# Side-chain swaps in a nanobody modelled against ribosome-binding factor A

The target, bacterial ribosome-binding factor A: MSRRSNNGSARQYPRTARLNELLREIIAEEIDHLDDDRLQLLTVTSVVVDGDLRHAQVFYDSLQGEEGDAEILEALGEMRWKLQGAIARQARMKHTPGLSFAPDHGVRSGARIESLLAELPEPGPEPTES

The starting nanobody: QVQLQESGGGLVQPGGSLRLSCAASGLTISNYIMGWFRQAPGKEREFVAMITKRGSKTDYADSVKGRFTISRDNGKNTVYLQMDSLKPEDTAVYYCAALRLSSSSPYLRANAVSWGQGTQVTVSS

In the starting model, the binder's CDR2 lay against the target loop containing D35, D37, Q40 and L41. CDR3 reached the helix bearing R24 and D32 and the strand around T43, while the framework covered target I113 and L117.

Numbering is sequential along each chain, not by an antibody scheme. All structures and binding effects below, however plausible, were computed rather than measured. Each variant was built from the running best and compared with it.

## Y to R at position 107, V to D at position 113

For the R107/D113 variant, the interface was predicted to bind about as well as before. Binder residue 107 only grazed target T43 in either form, and residue 113 lost a marginal contact with target E126. Both apparently sat at the periphery, and neither swap was kept.

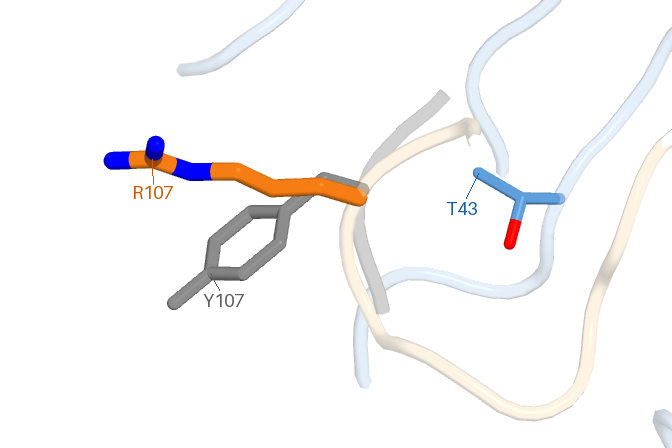
The swap to R107 beside target T43, with the old side chain gray, the new one orange and target residues blue. Here and below, any dashes link polar atoms that lie close in one sampled model; the text goes by what most predictions agree on, which may be fewer bonds.

## G to S at position 55, K to V at position 57

Against the target, S55 and V57 made for a better predicted binder. S55 preserved the backbone hydrogen bond to target D37, while V57 traded a salt bridge with target E71 for packing against Q64. That salt bridge therefore seemed dispensable, although the gain could not be assigned to either swap. This variant became the running best.

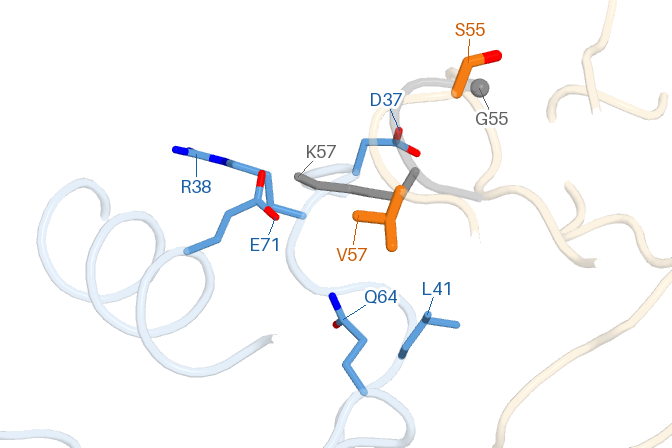
The swaps to S55 and V57 near target D37, Q64 and E71.

## S to T at position 56, S to D at position 104

What T56 and D104 produced was weaker predicted binding, and both were dropped. T56 retained its hydrogen bonds to target D37 and added packing on R38. D104 lost the backbone hydrogen bond to target R24, and neighbouring binder P106 also left that residue. Loosening of CDR3 seemed the likelier cause.

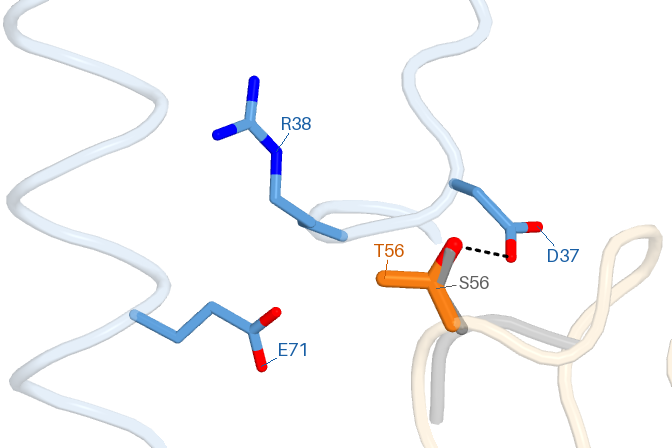
The swap to T56 near target D37, R38 and E71.

## I to L at position 33, T to V at position 52

Modelled engagement of the target by the L33/V52 variant waned sharply, and it was discarded. Binder I33 and T52 had both rested on target Q40 and L41, with T52 also hydrogen-bonding to D37. Valine resembles threonine in shape but lacks its hydroxyl, which may have mattered. The variant could not be placed reliably, so its contacts remained unknown.

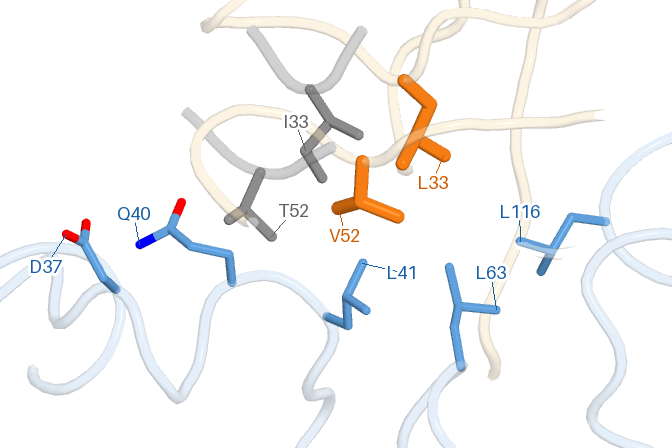
The swaps to L33 and V52 near target D37, Q40 and L41.

## S to D at position 56, Y to W at position 107

Calculations on D56 and W107 suggested far poorer binding, again without a trustworthy pose, and neither was retained. Binder S56 had hydrogen-bonded to target D37, whereas Y107 had scarcely met T43. Repulsion between adjacent carboxylates was a plausible cause, though the bulky tryptophan could have contributed.

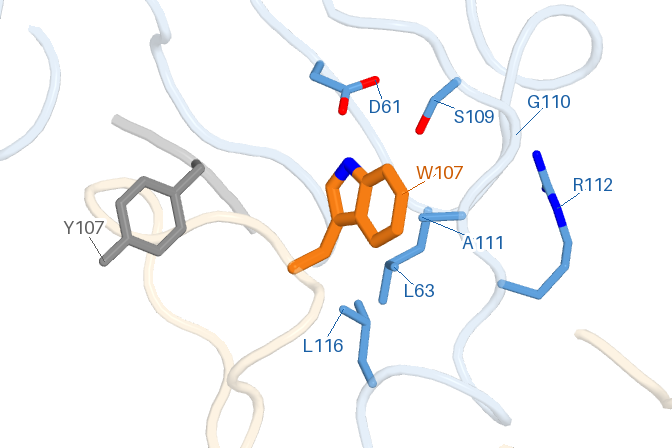
The swap to W107, laid onto the earlier design's pose, near target D61, L63 and L116.

## I to A at position 33, V to I at position 57

Introducing A33 and I57 decreased the binder's predicted affinity, so the running best stood. The larger I57 reached target R38 and L41 as well as Q64. The short A33, however, left target L41 and hardly reached Q40, and binder L101 lost L41 and L63. Thinner packing around L41 may have outweighed the added contacts.

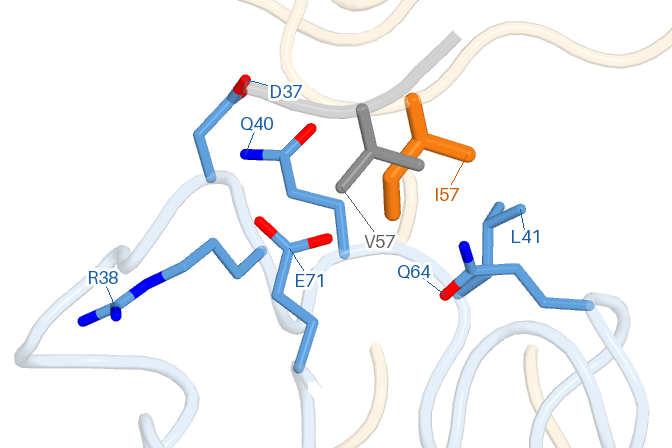
The swap to I57 near target R38, L41 and Q64.

## I to V at position 33, R to K at position 54

The V33/K54 interface was expected to bind much as before and was not adopted. V33 held target Q40 but not L41. K54 stayed on target D37 but lost arginine's salt bridge and hydrogen bond to D35. New hydrogen bonds from binder S102 and S103 to target D32 may have compensated.

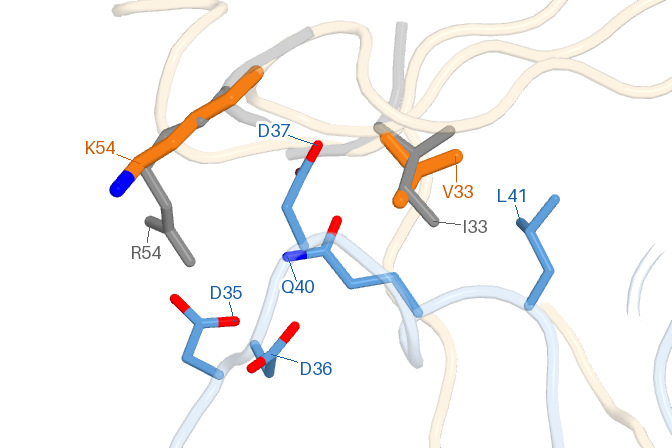
The swaps to V33 and K54 near target D35, D37, Q40 and L41.

## R to H at position 54

Histidine here made for a worse binder in the prediction and was rejected. Like lysine, it kept target D37 and lost D35, so that loss alone did not explain the decline. Being mostly uncharged, histidine may have suited this acidic loop less well. Binder T52 and P106 also lost packing, although S103 gained contacts.

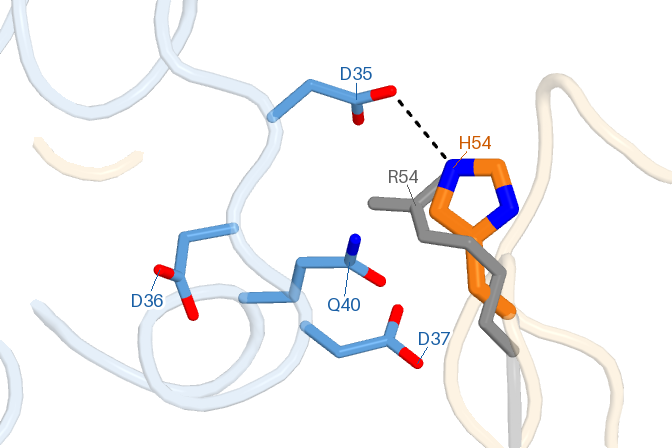
The swap to H54 beside target D35, D36, D37 and Q40.

## P to G at position 106, N to I at position 111

Together, G106 and I111 produced weaker computed binding and were set aside. Proline had packed against target R24 and T45, whereas glycine only skimmed the surface, and binder S105 lost its backbone hydrogen bond to target T43. Residue 111 remained at the fringe of target L120. Greater CDR3 flexibility was a possible cause, but the swaps were not separated.

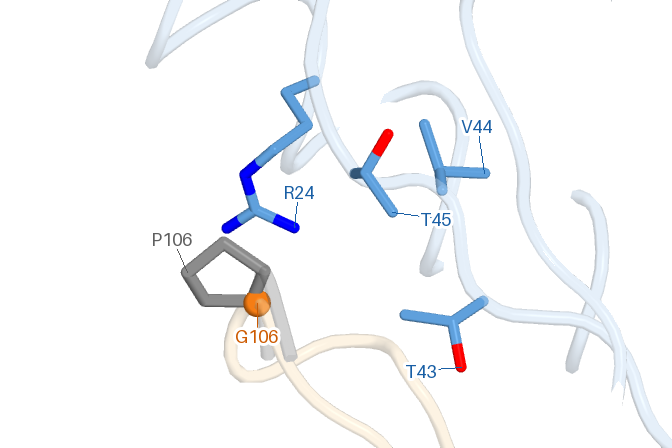
The swap to G106 near target R24, T43, V44 and T45.

## Y to R at position 107, A to L at position 110

Predicted engagement of the target by the R107/L110 variant intensified, making it the running best. R107, like tyrosine, only brushed target T43. Residue 110 shifted its light contacts from target L116 and L120 to L63 and I113, and binder L101 gained packing on target L42. Leucine plausibly suited these nonpolar surroundings, but such faint contacts explained little, and neither swap was tested alone.

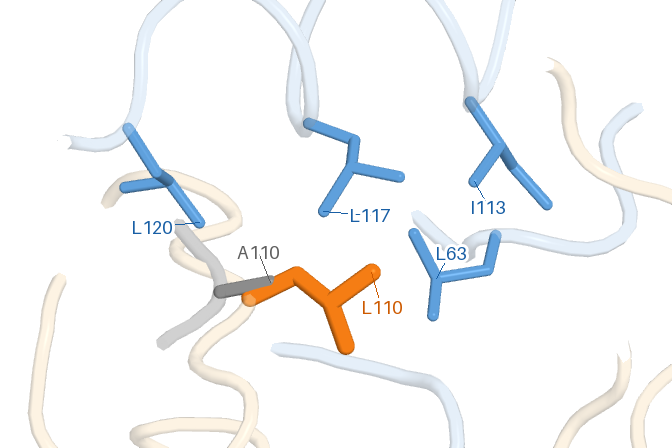
The swap to L110 near target L63, I113, L117 and L120.

## S to A at position 103

Modelling A103 suggested better binding, and it joined the running best. Serine had simply rested against target D32. Alanine packed on target A28 and I31, while its backbone hydrogen-bonded to D32, T43 and V44; binder S102 also gained a hydrogen bond to D32. Removing the hydroxyl probably let CDR3 settle between helix and strand, even though binder P106 lost its packing.

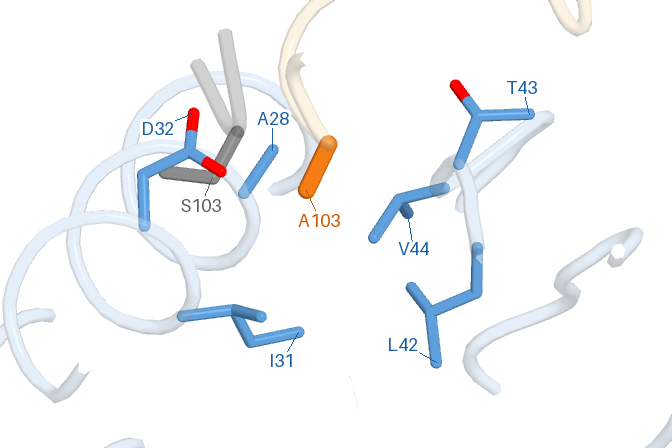
The swap to A103 among target A28, I31, D32, T43 and V44.

## T to D at position 52

Introducing D52 greatly decreased predicted affinity, and threonine was retained. Aspartate hydrogen-bonded to target Q40 but lost D37 and L41. The binder shifted, taking its M50 off target L41 and L63. A carboxylate was presumably a poor substitute for a residue that offered both a hydroxyl to acidic D37 and a methyl group for packing.

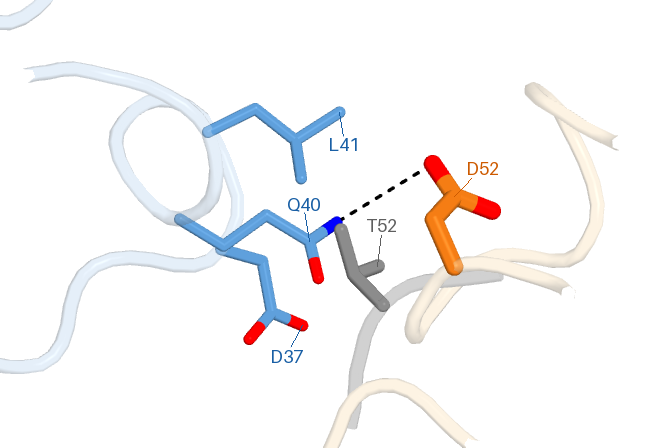
The swap to D52 near target D37, Q40 and L41.

## S to T at position 102, S to P at position 104

For the T102/P104 variant, the interface was computed to bind far worse, and it went no further. The serines' hydrogen bonds to target D32 and R24 vanished, neither replacement held a steady contact, and the pose moved. Threonine's branch or proline's constrained backbone could have distorted the turn around binder A103.

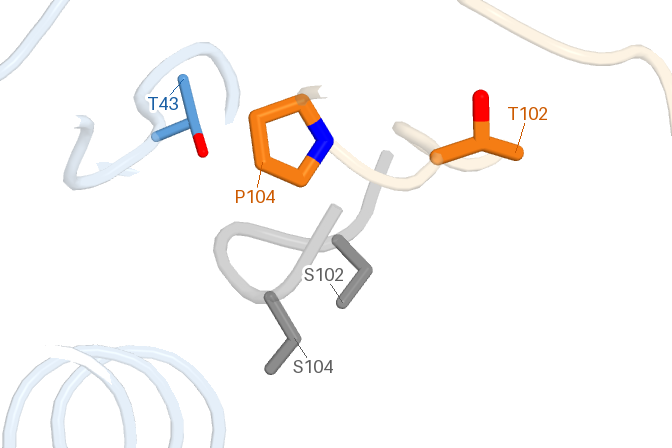
The swaps to T102 and P104 near target T43, with the old binder laid onto the new pose.

## I to Q at position 33, S to D at position 105

Against the target, Q33 and D105 made for a much worse predicted binder and were abandoned. Q33 gained a hydrogen bond to target Q40 but lost L41, while D105 kept serine's backbone bond to target T43. The pose shifted, costing binder L101 and A103 some of their strand and loop contacts. Added polarity at either position may have been responsible.

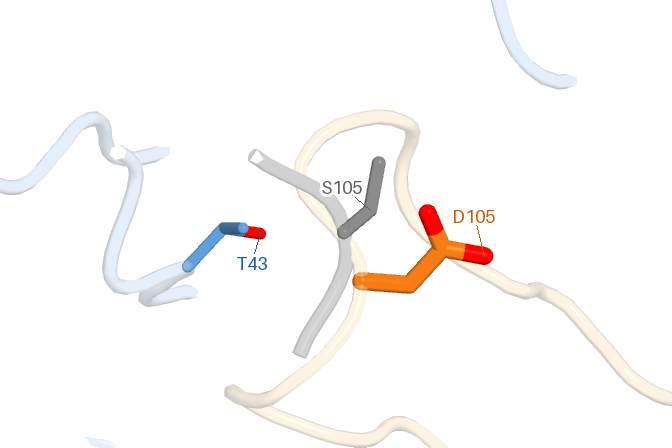
The swap to D105 beside target T43.

## T to N at position 52

What N52 produced was far weaker modelled binding, so it was not carried forward. Asparagine touched target L41 but lost D37 and Q40, and the binder moved. Because this neutral residue also fared badly, charge alone could not account for the sensitivity of position 52. Threonine's combination of hydroxyl and compact branched shape seemed to matter.

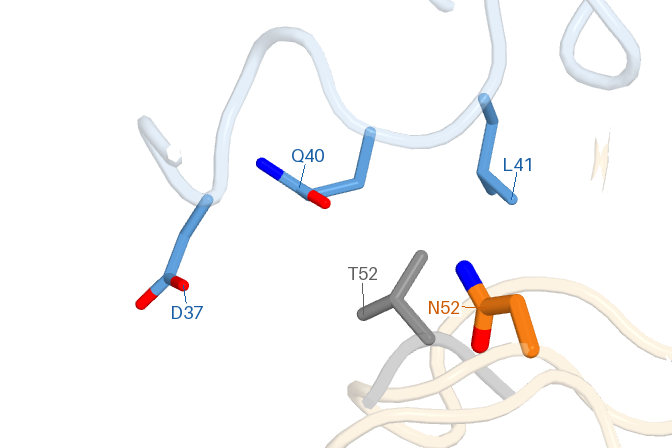
The swap to N52 near target D37, Q40 and L41.

## L to I at position 27, S to N at position 102

Computed engagement by the I27/N102 variant waned steeply, and both swaps were dropped. Binder residue 27 had no stable target contact in either form. N102 lost the hydrogen bond to target D32, and binder A103 withdrew from target A28 and I31. The larger side chain at 102 was thus the likelier cause.

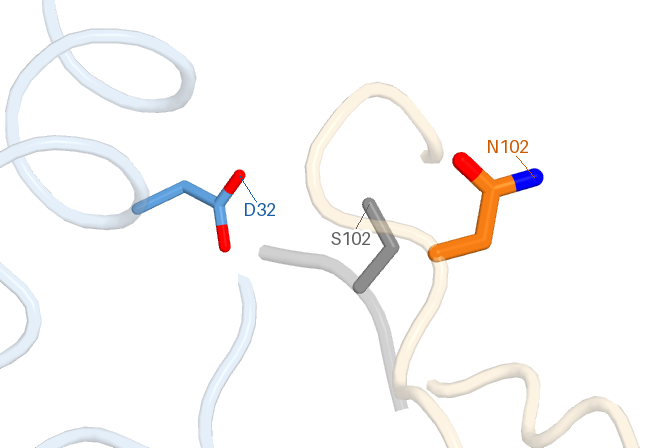
The swap to N102 beside target D32.

## N to L at position 111

Evaluating L111 suggested poorer predicted binding, leaving the running best unchanged. Asparagine had by then come to pack on target L120, whereas leucine merely grazed A118. Binder S102 and A103 also lost contacts with the target helix, hinting at a disturbance transmitted along CDR3.

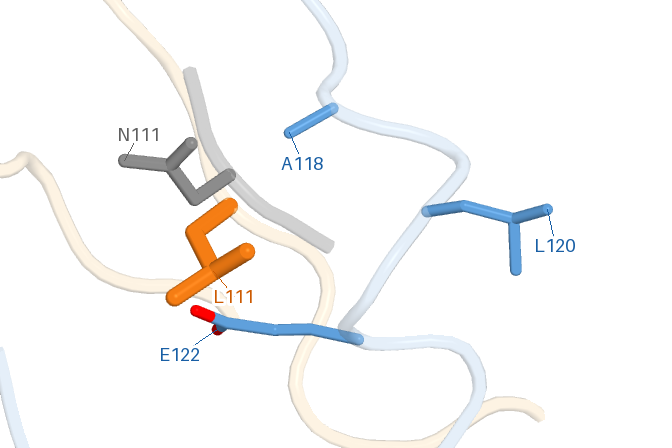
The swap to L111 near target A118, L120 and E122.

## The resulting design

The best design overall: QVQLQESGGGLVQPGGSLRLSCAASGLTISNYIMGWFRQAPGKEREFVAMITKRSSVTDYADSVKGRFTISRDNGKNTVYLQMDSLKPEDTAVYYCAALRLSASSPRLRLNAVSWGQGTQVTVSS

It carried S55, V57, A103, R107 and L110, and was predicted to bind far better than the start. In its confidently modelled interface, the backbones of binder L110 and A112 also hydrogen-bonded to the target strand around A118.

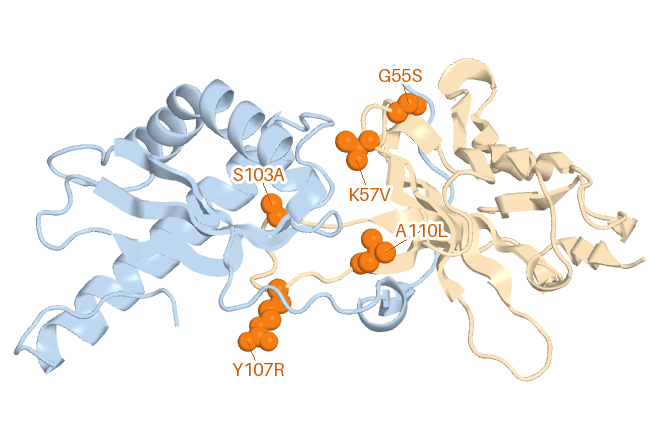
The final complex, with the target pale blue, the binder pale orange and side chains differing from the start as orange spheres.

## What the target favored

At the target's acidic D35–D37 loop, the predictions favored hydroxyls at binder positions 52 and 56 and positive charge at 53 and 54, although 53 was never varied. T52 was especially sensitive, with every variant that replaced it faring far worse. Beside target Q40 and L41, variants with isoleucine or valine at binder position 33 fared best.

Between the target's D32 helix and T43 strand, the predictions favored small CDR3 residues that left room for backbone hydrogen bonding: alanine at 103, flanked by serines at 102, 104 and 105. Binder M50, L101 and L108, all unvaried, supplied nonpolar packing around target L41, L42 and L63, while the framework covered I113 and L117.

The predictions weighed against acidic residues facing target D37, histidine at binder position 54, larger side chains around A103 and large aliphatic residues at 111. Several of these cautions rested on paired swaps and remained tentative.